The starting design was a 123-residue nanobody that rested its CDR2 and CDR3 loops on a patch of strands and loops in its target, a secretion system C-terminal sorting domain-containing protein from unclassified Bacteroidota. All structures and binding outcomes here were computed, not measured.

Target sequence: MSYNITFGINVITTGNENIFTEKQNISVFPNPSVTHTTINFSNPNNERFSLIIFNPIGQVVSKIDGIKNNSIRINTKDLKSGVYFFQLQNQYGIAGNGKFIRE

Starting nanobody: QVQLVESGGGLAQAGGSLRLSCAASGRLSSDTPMAWFRQPPGKEREFVAAGLWGFDYTYYADSVKGRFTISRDNAKNTVYLQMNSLKPEDTAVYYCAAGRLFKFTDPSVYQYWGQGTQVTVSS

Predicted complex (target, then binder):
Amino acid sequence: MSYNITFGINVITTGNENIFTEKQNISVFPNPSVTHTTINFSNPNNERFSLIIFNPIGQVVSKIDGIKNNSIRINTKDLKSGVYFFQLQNQYGIAGNGKFIRE
Amino acid sequence: QVQLVESGGGLAQAGGSLRLSCAASGRLSSDTPMAWFRQPPGKEREFVAAGLWGFDYTYYADSVKGRFTISRDNAKNTVYLQMNSLKPEDTAVYYCAAGRLFKFTDPSVYQYWGQGTQVTVSS
Repeated sequence: MSYNITFGINVITTGNENIFTEKQNISVFPNPSVTHTTINFSNPNNERFSLIIFNPIGQVVSKIDGIKNNSIRINTKDLKSGVYFFQLQNQYGIAGNGKFIRE
Repeated sequence: QVQLVESGGGLAQAGGSLRLSCAASGRLSSDTPMAWFRQPPGKEREFVAAGLWGFDYTYYADSVKGRFTISRDNAKNTVYLQMNSLKPEDTAVYYCAAGRLFKFTDPSVYQYWGQGTQVTVSS
């Protein structure tokens, strides 16, 4: 088993078989961010999500588990200026990806 | 299972160019991250370049930045490394690796590797 299952399961398996990875309509605002940003996504089935945020060299800078709503507010005050990437995951795998800029 | 096959290596003169290919067989999604590593003679495997295709993002080691370009074709089963302005210190066995989004510059986290292709740059 790979420790990558929570972070990259679709990149190892047959990603086009994963009917649970329907493309999310994800929005991020404000972007660029100064002190905060909010990630909005669909959650019609009231699933639990995890959010992983990482920097341009792939280091995880934040992980938030147990997200039940259809939005999550991110405090970006302590992040260095630059581009950040995020991945939204549920119990079936990757639900969506995105990026934001911290000014 | 996933198999990666590198090709395009060989002998080049300093200042010359080579283009490496990494063909993937098996089931990889079109958004699967891909990376190139190299192992110079007598040294450990070191990071060269990565493509995080799902984020439209590429990242390069400082030693190759501006000289090497990672890319992929429209078929999305083949990743390339265009190596320009080659130097003798670029001499190494080059490996492609797949499937890692986090800590993608760390070779110890990758599960899928090619067998490598030799690049030799003479002065």

Numbering runs sequentially along each chain, without an antibody scheme. From CDR2, Phe55 lay against the target's Phe54, Phe85, Asn97 and Gly98, while Tyr57 and Tyr59 met the target loop holding Pro56 and Ile57. From CDR3, Leu101 and Phe102 shared the target's Phe54, and Lys103 and Phe104 lined that same loop. CDR1 added a salt bridge from Asp31 to the target's Lys23.

The first variant combined Tyr57 to Phe, Lys103 to His and Phe104 to Asn, and its predicted interface was worse than the starting design's. No reliable pose emerged. Phenylalanine lacks the hydroxyl with which Tyr57 could hydrogen-bond to the backbone of target Pro56, and asparagine offers little of Phe104's nonpolar surface, so either loss may have mattered.

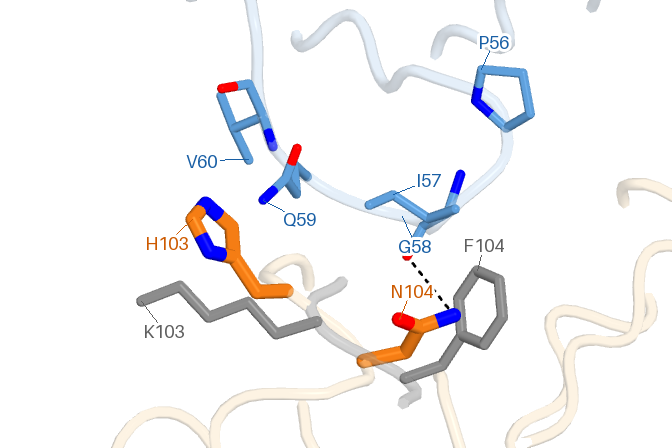
Phe104 to Asn and Lys103 to His, with old side chains gray, new ones orange, and target residues including Pro56, Ile57 and Gly58 blue. Only one of the repeated predictions is pictured each time, with dashes for its possible hydrogen bonds; the text goes by what most predictions agree on, which may be fewer bonds.

With Phe55 to Asp, affinity was expected to fall. The nanobody could no longer be placed with confidence. A small, charged side chain probably made a poor partner for the target's Phe54 and Phe85, since burying a carboxylate strips away its water.

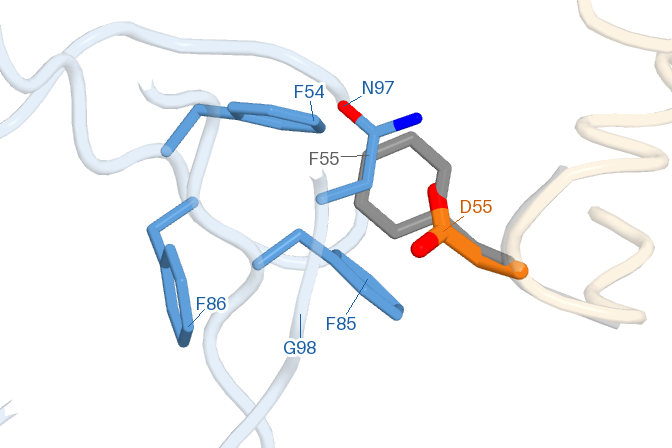
Phe55 to Asp, laid onto the earlier pose, near target Phe54, Phe85 and Asn97.

In the presence of Arg100 to Asn, Leu101 to Met and Tyr112 to Met, modelled binding appeared diminished. Arg100 had hydrogen-bonded to target Asn4, Leu101 had touched target Phe54 and Gln87, and Tyr112 had met target Ile12. The new pose was too uncertain to show which contacts survived.

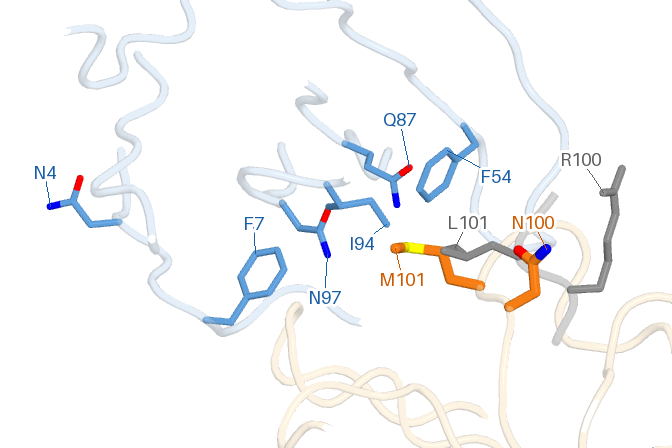
Leu101 to Met and Arg100 to Asn near target Asn4, Phe54 and Gln87.

For Leu28 to Arg, Asp31 to Leu and Tyr59 to Asn, the computed interface was worse than the starting one. There was no dependable pose, but leucine cannot keep Asp31's salt bridge, and asparagine has no ring to lay against target Ile57.

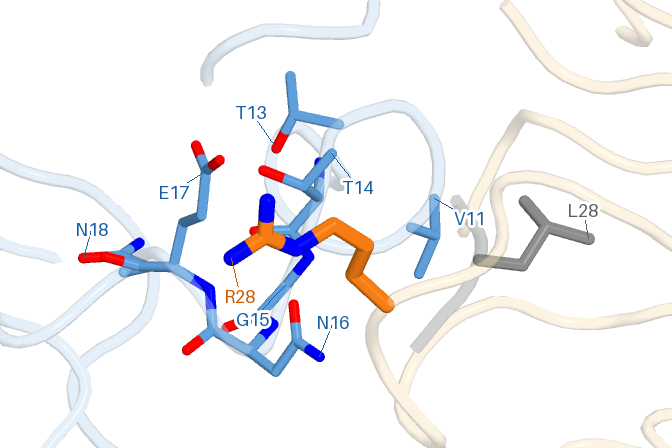
Leu28 to Arg, laid onto the earlier pose, near target Val11, Glu17 and Asn18.

When the binder carried Gln111 to Asp, its predicted affinity fell. Gln111 had made no lasting contact with the target and the variant's placement was uncertain, so the contacts do not explain this result.

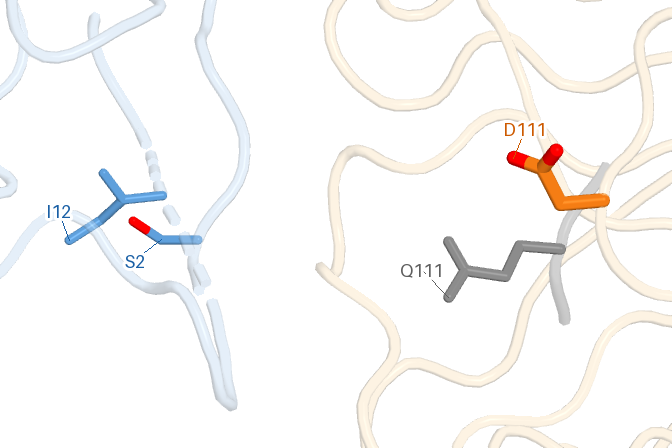
Gln111 to Asp with target Ser2 and Ile12.

With Arg100 to Asp, Phe102 to Leu and Val109 to Thr, predicted binding looked weaker. No clear pose was found. The edits reversed a charge beside target Asn4 and removed a ring that had covered target Ile52, Phe54 and Val60, both plausible costs.

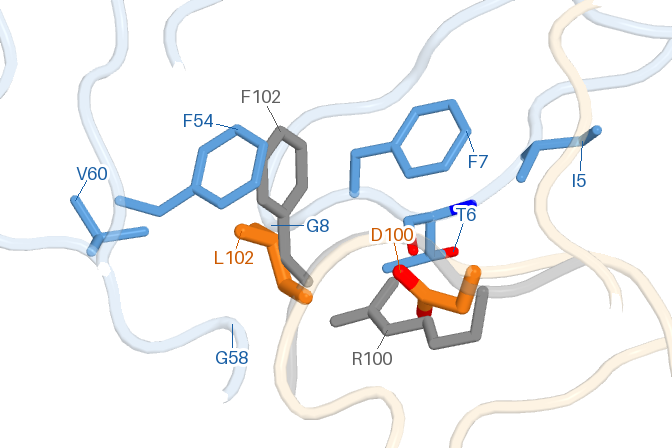
Phe102 to Leu and Arg100 to Asp near target Phe7, Phe54 and Val60.

The predicted interface for Phe55 to Leu was far better than that of the starting design, making this the best design so far. Leucine kept the contacts with target Phe54, Phe85, Asn97 and Gly98, and a backbone hydrogen bond to target Lys99 appeared as the pose shifted. A smaller side chain that was still hydrophobic, unlike aspartate, may have let the loop settle more snugly. In the new pose, the binder's Asp31, Thr32 and Arg100 had no steady partners. Leu55 was carried forward.

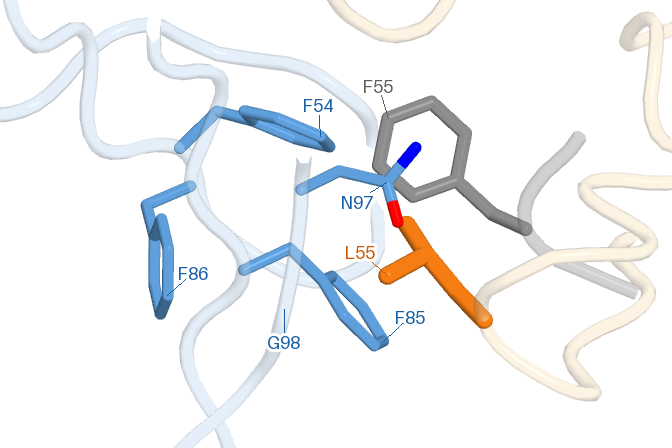
Phe55 to Leu among target Phe54, Phe85, Asn97 and Gly98.

Adding Phe102 to Leu, Phe104 to Gly and Tyr110 to Ser was expected to lower affinity sharply. The complex had no trustworthy pose. Of the rings removed, Phe102 had rested on target Ile52, Phe54, Val60 and Gln87, and Phe104 on target Ile57 and Gly58, suggesting a loss of hydrophobic packing.

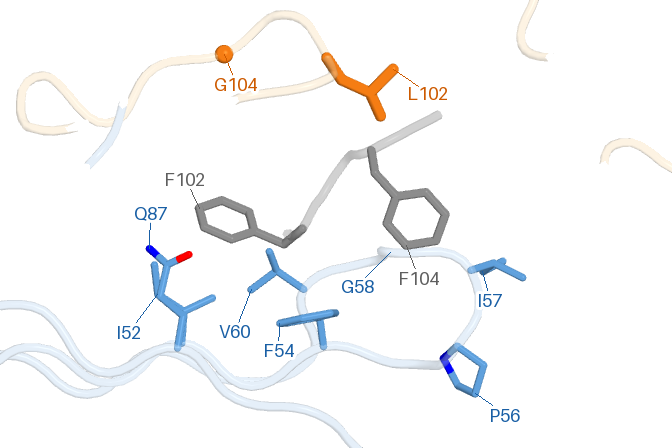
Phe102 to Leu and Phe104 to Gly, laid onto the earlier pose, near target Phe54, Ile57 and Val60.

In the presence of Leu55 to Phe, Gly99 to Ala and Phe102 to Arg, modelled binding appeared greatly diminished. The pose was unresolved. This variant undid the helpful leucine and brought a charge to a largely nonpolar patch, and both could have contributed.

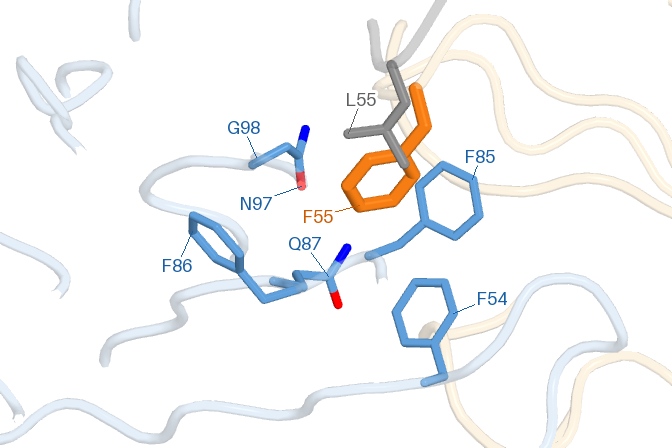
Leu55 to Phe beside target Phe54, Phe85 and Asn97.

For Thr32 to Asp, Leu52 to Val and Gly54 to His, the computed interface was far worse than that of the best design so far. The binder's Leu52 and Gly54 had only grazed target Phe54 and Asn97, respectively. Replacing the glycine next to Leu55 might have strained or crowded CDR2, though there was no reliable pose to check.

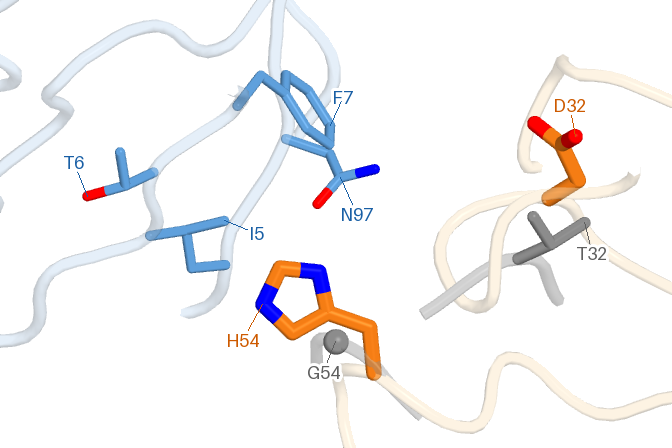
Gly54 to His and Thr32 to Asp near target Phe7 and Asn97.

With Arg27 to Tyr, Arg100 to Gly and Phe104 to Asp, predicted affinity dropped steeply. The binder found no convincing position. Only Phe104 of the three had made steady contact, so a charge beside target Ile57 is one suspect, although glycine could also have loosened CDR3.

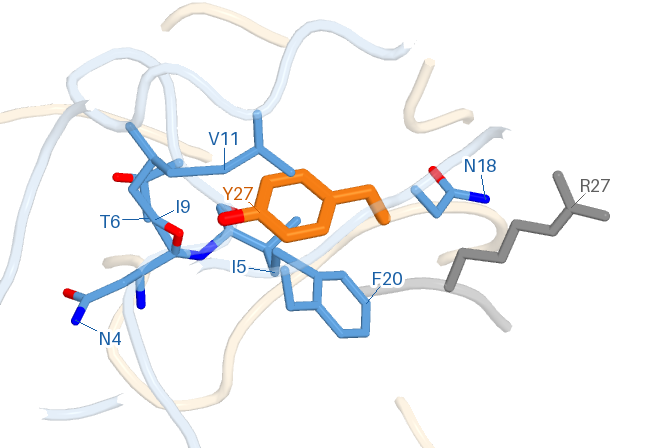
Arg27 to Tyr, laid onto the earlier pose, near target Val11, Asn18 and Phe20.

With Asp31 to Gln, modelled binding appeared essentially unaffected. The pose moved, but neither side chain held on to the target, consistent with the original salt bridge no longer contributing. The edit was not kept.

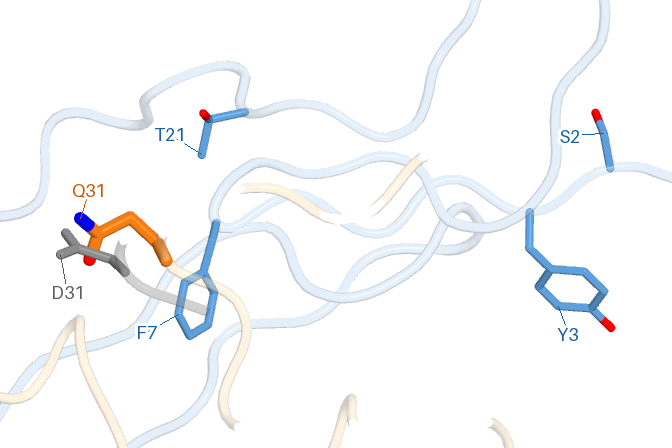
Asp31 to Gln with target Tyr3, Phe7 and Thr21.

The predicted interface for Arg27 to Val, Pro33 to Thr and Thr105 to Ile was far worse than that of the best design so far. Position 27 lost a glancing contact with target Asn18, position 33 still had no steady partner, and position 105 still brushed target Ile57. As the pose shifted, Asp31 gained contact with target Phe7 and Leu101 came away from target Gln87. The harm may have been indirect, through altered loop shape.

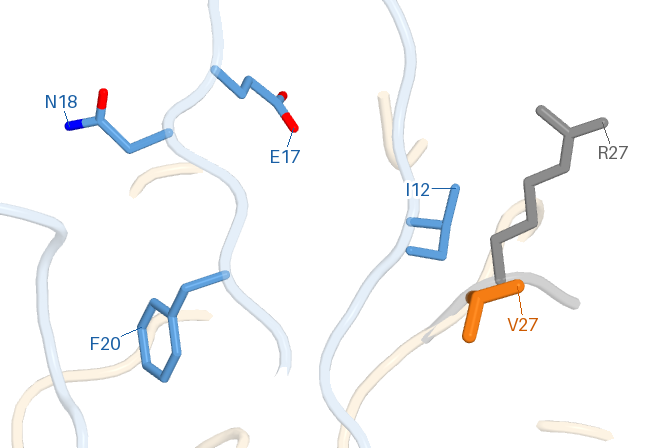
Arg27 to Val near target Glu17, Asn18 and Phe20.

When the binder carried Phe102 to Met, its expected affinity fell a long way. The ring's fit against target Ile52, Phe54, Val60 and Gln87 gave way to an uncertain pose. Because methionine is also nonpolar, this lone edit suggests that the site favors a flat, rigid ring over a flexible chain.

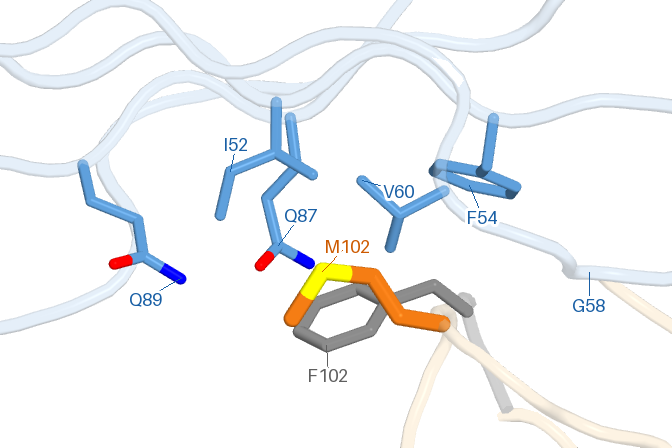
Phe102 to Met among target Ile52, Phe54, Val60 and Gln87.

In the presence of Asp31 to Thr, predicted binding appeared diminished. In a shifted pose, threonine lightly touched target Ile9 and Asn10, whereas aspartate had no regular partner. These faint contacts do not explain why it fared worse than glutamine.

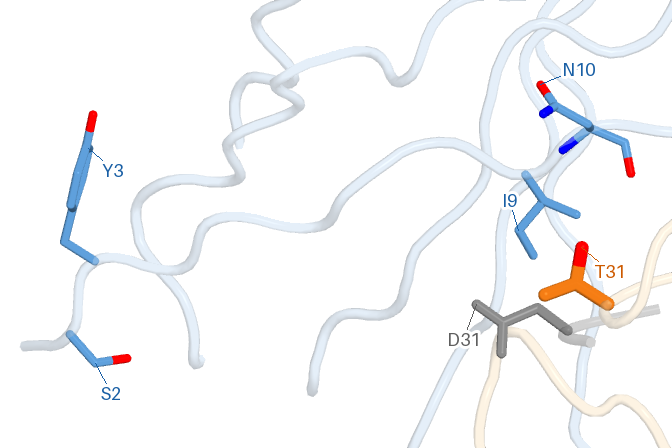
Asp31 to Thr near target Ile9 and Asn10.

For Asp31 to Asn, Phe102 to Ser and Phe104 to Tyr, the computed interface was far worse than that of the best design so far. No firm pose emerged. Small, polar serine was unlikely to replace the ring at 102, and the effect of tyrosine beside target Ile57 could not be separated out.

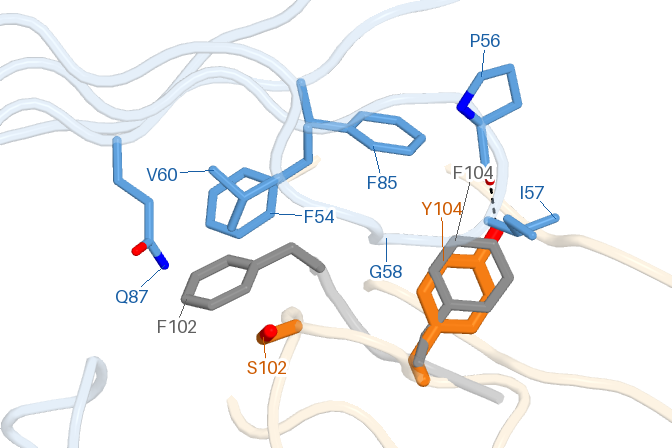
Phe104 to Tyr and Phe102 to Ser near target Phe54, Ile57 and Val60.

With Tyr57 to His, affinity was predicted to fall. Histidine kept the hydrogen bond to the backbone of target Pro56 and the packing against target Pro56 and Phe85. The shifted pose even brought the binder's Leu52 onto target Phe54 and its Lys103 onto target Val60. The contacts leave the decline unexplained, though tyrosine's larger, less polar ring may cover this spot better.

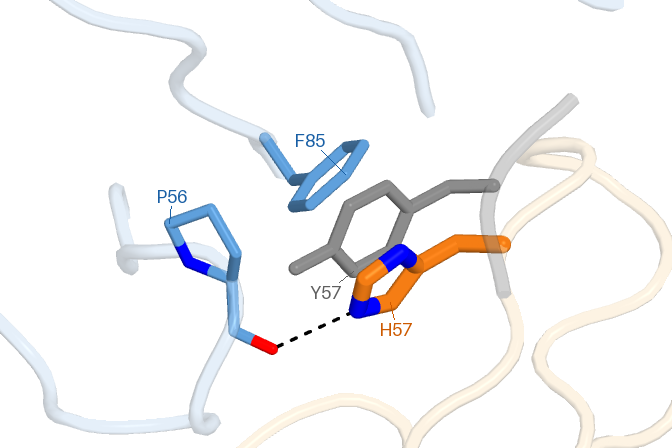
Tyr57 to His beside target Pro56 and Phe85.

In the presence of Arg100 to Val, Phe102 to Tyr and Gln111 to His, modelled binding appeared enhanced, and all three edits were kept. Tyrosine preserved the ring's contacts with target Ile52, Phe54, Val60 and Gln87, while positions 100 and 111 had no steady partners before or after. The pose shifted so that Phe104 regained target Pro56. That fuller packing may have helped, but no single edit can take the credit.

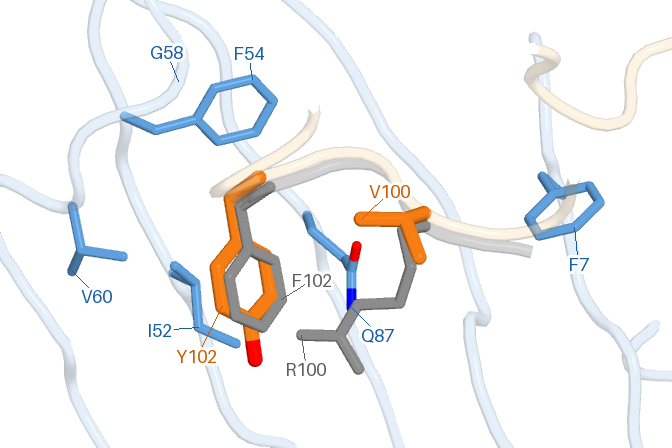
Phe102 to Tyr and Arg100 to Val near target Ile52, Phe54, Val60 and Gln87.

That variant was the best overall, carrying Phe55 to Leu, Arg100 to Val, Phe102 to Tyr and Gln111 to His. It was predicted to bind far better than the starting design, with moderate confidence in the modelled interface.

Final nanobody: QVQLVESGGGLAQAGGSLRLSCAASGRLSSDTPMAWFRQPPGKEREFVAAGLWGLDYTYYADSVKGRFTISRDNAKNTVYLQMNSLKPEDTAVYYCAAGVLYKFTDPSVYHYWGQGTQVTVSS

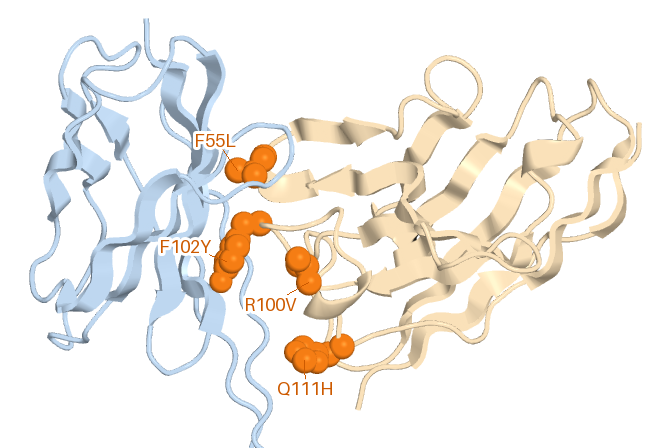
The final complex, with the target pale blue, the binder pale orange, and side chains that differ from the start as orange spheres.

For this target, the predictions favor a binder that covers the nonpolar surface around target Phe54 and Phe85 and holds the neighbouring loop from Pro56 to Gly58. In CDR2, they favor leucine at 55 over bulkier phenylalanine or charged aspartate, along with its backbone hydrogen bond to target Lys99. At 57 they favor tyrosine over histidine, bonded to the backbone of target Pro56. In CDR3, they favor an aromatic ring at 102, phenylalanine or tyrosine, across target Ile52, Phe54, Val60 and Gln87.

The binder's Tyr59 and Phe104 on target Ile57, Leu101 on target Phe54, and Lys103 with its backbone bond to target Gly58 completed the interface. These were only edited alongside other positions, so their exact needs are less certain. The predictions argue against charged or small polar side chains on the central patch and against giving up the ring at 102. They also counsel care outside the interface, where even residues without steady contacts were not always free to change.